# Substitutions in an antibody Fv against a BIG2 domain-containing protein

Our target was a BIG2 domain-containing protein from Gemmatimonadota.

Target sequence: MTYTFKLARRLASNHRLASLVLLAALGACGGSSPTGSDSTPPPVTATSGWLTVQLATPNSDDGAVQFAVSGPGVDSIRTVSPYSGHAMVAVSGSGHLVVTGSIASGVVARVWVRDVSKASQVTASVRAAAVRNTYGLQDVSAYRALVVR

Starting Fv, numbered sequentially along each chain: VH: DVQLQESGPSLVKPSQTLSLTCSVTGDSITNGFWSWIRKFPGNRLEYMGYVVDDGDTEYNPSLKSRISITRDTSKNQYYLDLNSVTTEDTATYYCANYDGDYWGQGTLVTVSA VL: DIVLTQSPATLSVTPGNSVSLSCRASQSVDVFLHWYQQKSHESPRLLIKYAKQLESGIPSRFRGRGRGTRFRLSINSVETEDFGMYFCQQSASEPQTFGGGTKLEIK

Backbone model:
């Protein structure tokens, strides 16, 4: 069983994350289209691209961190090497990301969006974190996440 | 343990291309992001751009028409090319990792006729 | 672009006294504000990352604080090796930007 799977099970036992994971899985089945709330046509010159997810953590022993990522045009999320992880993005544009490795403050992932001009509306937040190797949960109240254009 | 070192010419003529190399040891340039930063006379620092972990690049918009950052993962090196230089491009050029933990020693490049 | 305004431009201090340097952002950078020291003929040295996290190997007399738009770097009991330039840098918005610097010099 991989570290990512064990972490996901531990984080899911805190109740809030199980619901998020389920929604992400259902959203993947639901489609390729933007949500109905995006009824305005995109600008003629809309440009897709990557945004960066940055983490500020007070801890040096993080082994996994779970993020919620949301905003207009969020399409996919990938981790930055050397980190590993798993991500799911619902049809609504709500994304779930788990990053694993020897995690430090800094760049942890990139988010593909359909229109980079809306980057300021894309948000990331830390939902959970676990100590490396032991899976002990960390208090995340001092963790910060930011999506950087 | 991670070390970066700039190399390249110290004198470039106006209208030419400034080309620099950053050699990295102690980590792979495919991990994280890797940057070029310059310091002008008078202590003004400018973030020029960076190459990301898969080789894509991001540039400061003020340089976008003139800058190119590339890499050679087999040599563990990344490069700066700045086209059509003027005397205003005279600066000390640094390579650094994106998070700013590790910097090269810097190389002064003078643009002069 | 986010403008970082550092003040004062020059700060003269007698070794042993304490100082505080200011960095103000034109819009919120949350905690994504970093402090560098640069001495003559050296590369910038990261002191404080993410507003208040002391970088490994940096003396504890350096302390950062702030969130949002207003940040300070404090140096308790300035030592002779502390003289030089100090820069703040934000990583919250592209392009990343630096402040204009504060020169810390002997009084």
């Amino acid at each position: 069983m991989t570290y990512t799977f064990k972490l996901a099970r531990r984080l899911a036992s805190n109740h809030r994350l199980a619901s998020l994971v389920l929604l992400a899985a259902l959203g993947a089945c639901g489609g390729s289209s933007p949500t109905g709330s995006d009824s305005t046509p995109p600008p003629v010159t809309a440009t897709s691209g990557w945004l960066t997810v940055q983490l500020a953590t007070p801890n040096s022993d993080d082994g996994a961190v779970q993020f919620a990522v949301s905003g207009p045009g969020v399409d996919s999320i990938r981790t930055v090497s050397p980190y590993s992880g798993h991500a799911m993005v619902a049809v609504s544009g709500s994304g779930h990301l788990v990053v694993t490795g020897s995690i430090a403050s800094g760049v942890v992932a990139r988010v593909w969006v359909r229109d980079v001009s809306k980057a300021s509306q894309v948000t990331a937040s830390v939902r959970a974190a676990a100590v490396r190797n032991t899976y002990g949960l960390q208090d995340v109240s001092a963790y910060r996440a930011l999506v950087v254009r | 343990d991670v070390q970066l070192q700039e190399s390249g010419p110290s004198l470039v003529k106006p209208s030419q291309t400034l080309s620099l190399t950053c050699s990295v040891t102690g980590d792979s340039i495919t991990n994280g992001f890797w940057s070029w930063i310059r310091k002008f006379p008078g202590n003004r620092l400018e973030y020029m751009g960076y190459v990301v972990d898969d080789g894509d690049t991001e540039y400061n918009p003020s340089l976008k028409s003139r800058i190119s950052i590339t890499r050679d993962t087999s040599k563990n090196q990344y490069y700066l090319d700045l086209n059509s230089v003027t005397t205003e491009d005279t600066a000390t050029y640094y390579c650094a990792n994106y998070d700013g933990d590790y910097w090269g020693q810097g190389t002064l490049v003078t643009v002069s006729a | 672009d986010i403008v970082l305004t550092q003040s004062p431009a020059t700060l003269s201090v007698t070794p042993g006294n304490s100082v505080s340097l200011s960095c103000r952002a034109s819009q919120s950078v949350d905690v994504f504000l970093h402090w560098y020291q640069q001495k003559s003929h050296e590369s910038p040295r990261l002191l404080i990352k993410y507003a208040k996290q002391l970088e490994s190997g940096i003396p504890s007399r350096f302390r950062g604080r702030g969130r949002g738009t207003r940040f300070r770097l404090s140096i308790n009991s300035v030592e002779t090796e502390d003289f030089g330039m100090y820069f703040c840098q934000q990583s919250a918005s592209e392009p990343q930007t630096f402040g204009g610097g504060t020169k810390l010099e002997i009084k």

All structures and binding outcomes here were computed, not measured.

## Round 1: heavy-chain T30I + Y98T

We began with two heavy-chain substitutions. Thr30 had grazed target Ser81, while Tyr98, in CDR-H3, had hydrogen-bonded to target Gln54 and rested against Val107.

Predicted affinity decreased sharply, so the parent sequence stayed. Ile30 made a backbone hydrogen bond to target Ser81, but Thr98 had no lasting contact. Threonine was perhaps too short, although either substitution could have been responsible.

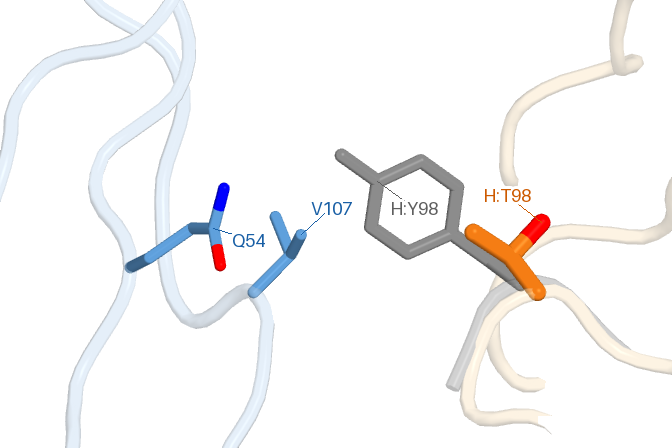
Heavy-chain Y98T beside target Gln54 and Val107, with the old side chain gray, the new one orange and target residues blue. Here and below, any dashes link polar atoms that lie close in one sampled model; some don't hold up in repeat predictions, and the text doesn't count them.

## Round 2: light-chain S91D

In CDR-L3, aspartate replaced Ser91, which had hydrogen-bonded to target Gln54 through both backbone and side chain.

This variant came out far behind in the prediction and was dropped. It could not be placed reliably on the target, so we had no contacts to read. Burying a charge beside a neutral amide may have been costly.

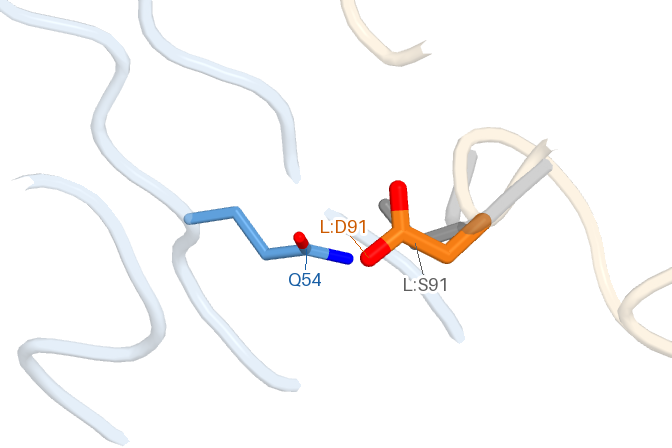
Light-chain S91D with target Gln54.

## Round 3: heavy-chain D53Y

Here tyrosine replaced Asp53 in CDR-H2. The aspartate had formed a salt bridge with target Arg78, touched Val80 and Ser81, and hydrogen-bonded to the Ser81 backbone.

Computed binding was essentially unchanged, and the parent sequence stood. Tyr53 kept only the Val80 contact. Gains elsewhere, including a salt bridge between light-chain Asp30 and target Arg144, may have offset the losses.

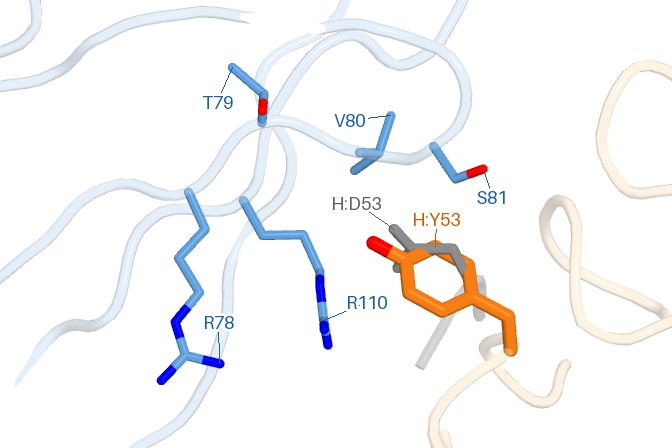
Heavy-chain D53Y near target Arg78, Val80 and Ser81.

## Round 4: heavy-chain D54E + D56E

Two CDR-H2 acids each grew by a methylene group. Asp54 had paired with target Arg78 and Arg110, and Asp56 with Arg110.

Predicted affinity was lower, so neither was kept. The glutamates preserved those salt bridges and Glu56 reached target Trp50, but heavy-chain Asp53 lost its hold on target Arg78, Val80 and the Ser81 backbone. The extra length possibly displaced the loop.

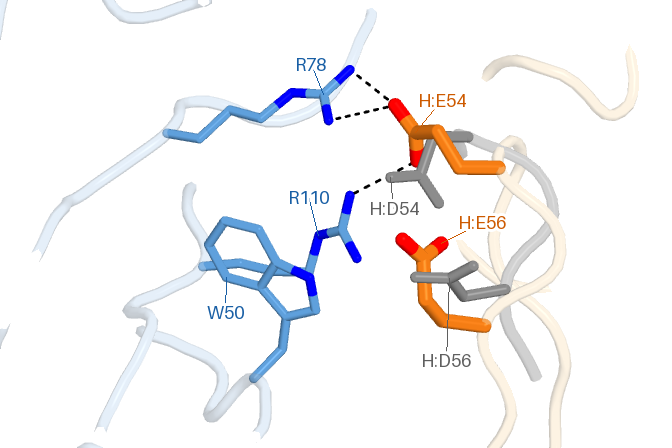
Heavy-chain D54E + D56E with target Trp50, Arg78 and Arg110.

## Round 5: light-chain F32M

Flexible methionine replaced Phe32 in CDR-L1, whose ring had lain across target Gln54, Ala56, Arg144, Ala145 and Leu146.

The prediction came out about level, and phenylalanine stayed. Met32 touched only Gln54 and Leu146, while light-chain Tyr50 gained contacts with target Gln54 and Gly106, which may have compensated.

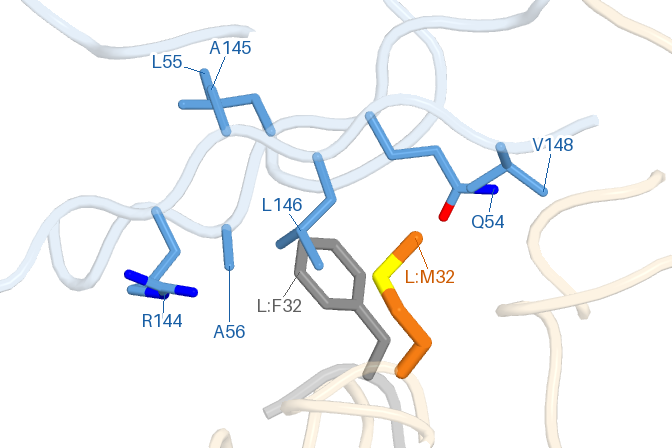
Light-chain F32M among target Gln54, Ala56, Arg144 and Leu146.

## Round 6: heavy-chain D53H

We returned to Asp53, the partner of target Arg78, Val80 and Ser81, this time with histidine.

Predicted affinity increased, and D53H entered the parent sequence. Yet His53 made no persistent target contact. Light-chain Asp30 gained a salt bridge to target Arg144, but that had also happened with tyrosine, so the contacts did not explain the gain.

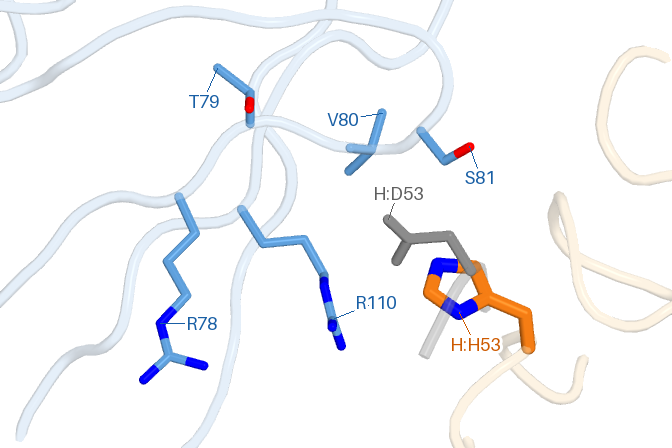
Heavy-chain D53H near target Arg78, Val80 and Ser81.

## Round 7: light-chain S91T + S93Q

Two CDR-L3 serines became threonine and glutamine. By now Ser91 only brushed target Gln54 and Val148, and Ser93 had no regular target partner.

The variant was more likely to bind, by the model, and both substitutions were carried forward. Contacts hardly changed. Branched, neutral threonine might have steadied the loop, but we could not separate its effect from that of Gln93.

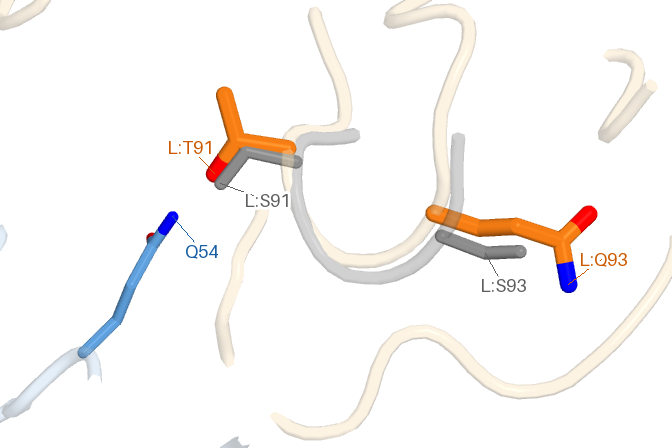
Light-chain S91T + S93Q with target Gln54.

## Round 8: heavy-chain Y98K + light-chain E94L

Lysine replaced heavy-chain Tyr98, which still contacted target Gln54 and Val107. Leucine replaced light-chain Glu94, which leaned on target Arg149.

Computed binding went up, and the pair joined the parent sequence. Lys98 only skimmed Gln54 and Val107, while Leu94 kept the Arg149 contact. Lysine's length may have suited the site better than threonine's, but no new contact accounted for the gain, and neither substitution was tested alone.

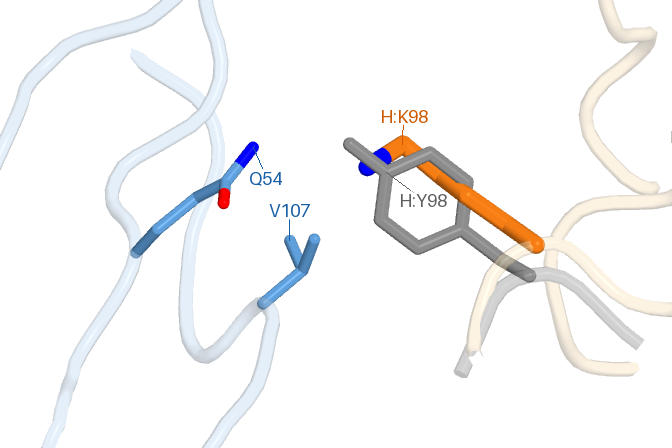
Heavy-chain Y98K beside target Gln54 and Val107.

## Round 9: heavy-chain H53D

Now His53, still without a stable target contact, went back to aspartate.

Computed binding went down, so histidine remained. This happened even though Asp53 hydrogen-bonded to the target's Ser81 backbone and paired with Arg110. Heavy-chain Glu58 meanwhile lost its salt bridge to target Arg149. Perhaps stripping water from another acid in this acidic loop cost more than the new bonds repaid.

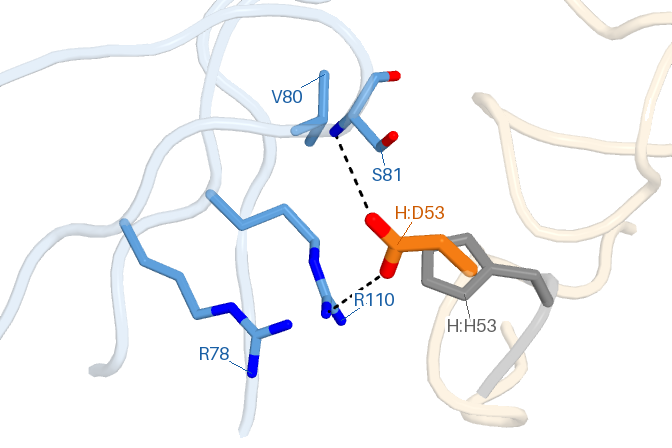
Heavy-chain H53D with target Arg78, Val80, Ser81 and Arg110.

## Round 10: heavy-chain F33A + light-chain L94Y

Alanine replaced heavy-chain Phe33, which sat in CDR-H1 against target Thr52, Val80, Val107 and Arg110. Tyrosine replaced light-chain Leu94, beside target Arg149.

Predicted affinity was much lower, and both were discarded. Tyr94 still met Arg149, but Ala33 lost the ring's contacts. An unfilled hydrophobic space was a plausible cause, though the tyrosine may have contributed.

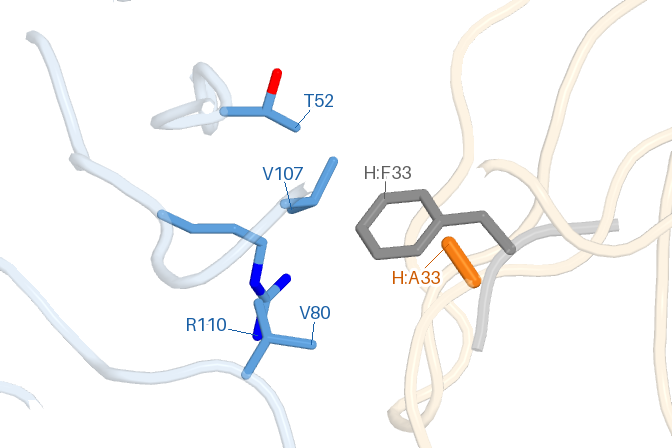
Heavy-chain F33A with target Thr52, Val80, Val107 and Arg110.

## Round 11: heavy-chain Y50S

Serine took the place of Tyr50, a CDR-H2 residue in only glancing contact with target Thr52.

By the model, this design was far less likely to bind, and tyrosine stayed. Ser50 made no lasting target contact, heavy-chain Phe33 lost target Val80, and heavy-chain Glu58 lost target Arg149. The ring had probably been supporting its neighbours.

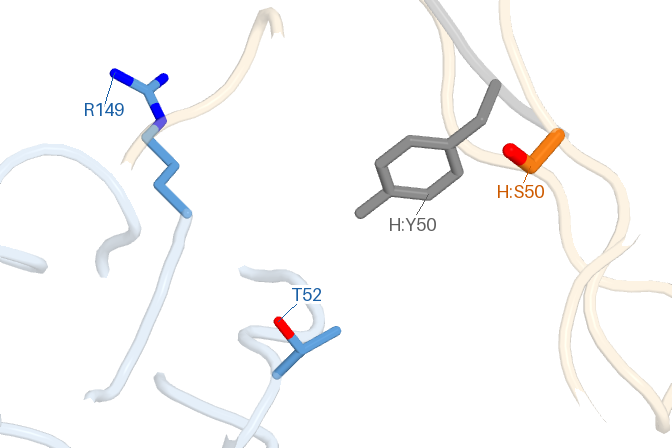
Heavy-chain Y50S with target Thr52 and Arg149.

## Round 12: light-chain D30L

Asp30, in CDR-L1, had lain against target Arg144 and formed a salt bridge with it. It became leucine, similar in shape but nonpolar.

Computed binding went down steeply, leaving the parent sequence in place. No dependable binding arrangement emerged. The acid may have been needed to balance target Arg144, which lay near light-chain Arg67.

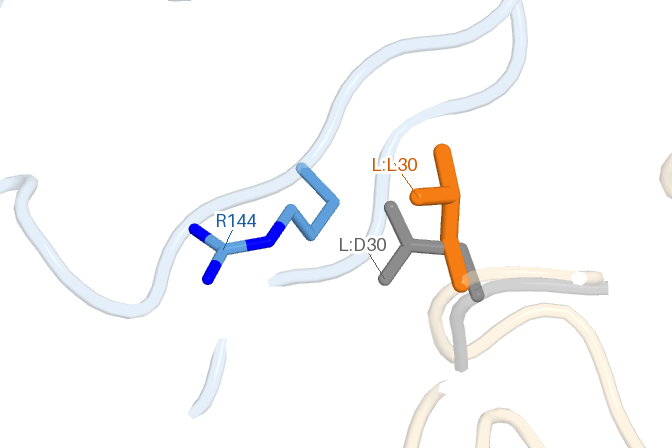
Light-chain D30L beside target Arg144.

## Round 13: heavy-chain F33L

Next, leucine replaced Phe33, whose ring still touched target Thr52, Val80, Val107 and Arg110.

The variant came out ahead in the prediction and became the parent sequence. Leu33 retained only Val80, but heavy-chain Asn31, Gly32 and Asp99 gained contacts with target Pro82, Ser81 and Gly106, respectively. The Asn31 and Gly32 gains had also appeared with alanine, so leucine may have let the loop settle while keeping enough hydrophobic bulk.

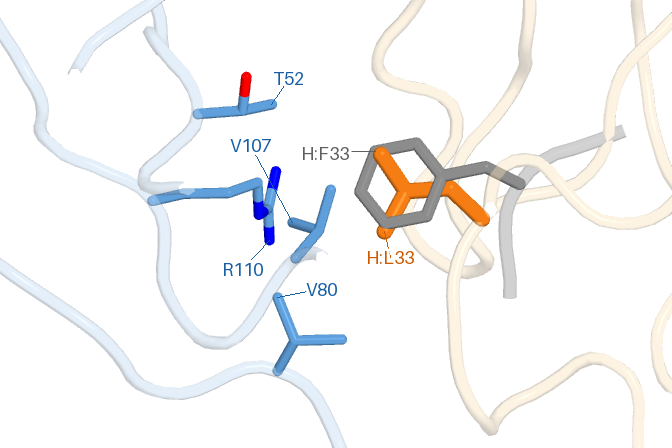
Heavy-chain F33L with target Thr52, Val80, Val107 and Arg110.

## Round 14: heavy-chain G32I + V52A

Isoleucine replaced Gly32, whose backbone had hydrogen-bonded to that of target Ser81. Alanine replaced Val52, which had pressed against target Arg110.

Predicted affinity decreased greatly, and neither was adopted. Ile32 lost the backbone bond, Ala52 scarcely reached Arg110, and heavy-chain Leu33 left target Val80. Crowding at position 32, lost packing at 52, or both could have been the cause.

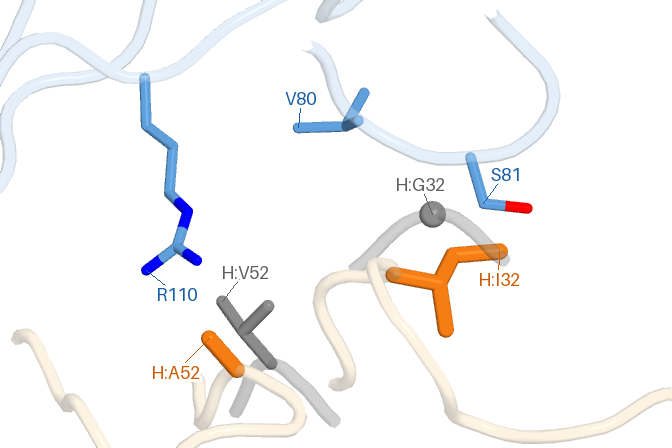
Heavy-chain G32I + V52A with target Val80, Ser81 and Arg110.

## Heavy-chain F33L + D53H + Y98K and light-chain S91T + S93Q + E94L

The best design was the one from round 13. Its predicted affinity was far higher than that of the starting Fv, and its interface was modelled with confidence.

Final sequence: VH: DVQLQESGPSLVKPSQTLSLTCSVTGDSITNGLWSWIRKFPGNRLEYMGYVVHDGDTEYNPSLKSRISITRDTSKNQYYLDLNSVTTEDTATYYCANKDGDYWGQGTLVTVSA VL: DIVLTQSPATLSVTPGNSVSLSCRASQSVDVFLHWYQQKSHESPRLLIKYAKQLESGIPSRFRGRGRGTRFRLSINSVETEDFGMYFCQQTAQLPQTFGGGTKLEIK

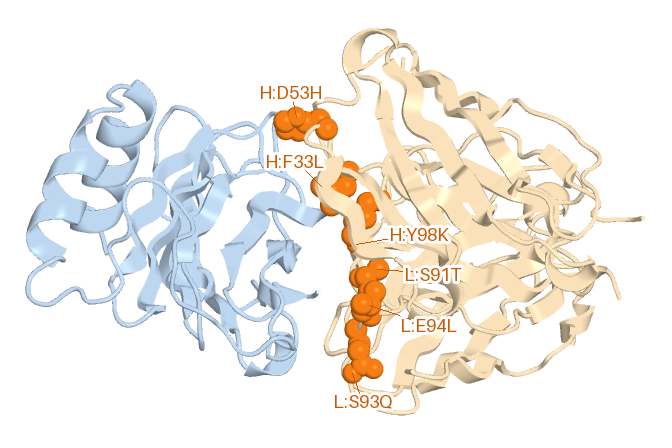
The final complex, with the target pale blue, the binder pale orange and side chains that differ from the start as orange spheres.

So what did this target want? The predictions favored acids facing its arginines: heavy-chain Asp54 and Asp56 at target Arg110, and heavy-chain Glu58 at target Arg149. They also favored light-chain Asp30 near target Arg144, although that salt bridge was absent from the final model. Heavy-chain position 53 was the exception, where histidine did better than aspartate.

Along target Val80 to Pro82, the preferred design used heavy-chain Asn31, a compact Gly32 and a medium-sized hydrophobic Leu33, probably supported by aromatic heavy-chain Tyr50. Around target Gln54, it used a small, neutral hydrogen-bonding residue at light-chain 91, a large nonpolar one at light-chain 32, and light-chain Tyr50. Heavy-chain Lys98 and Asp99 met target Val107 and Gly106.

The predictions argued against an acid at light-chain 91, removing the acid at light-chain 30, shrinking heavy-chain Tyr50, or lengthening heavy-chain Asp54 and Asp56 together. Less certainly, because the substitutions came in pairs, they also disfavored bulk at heavy-chain 32 and small side chains at heavy-chain 33, 52 and 98.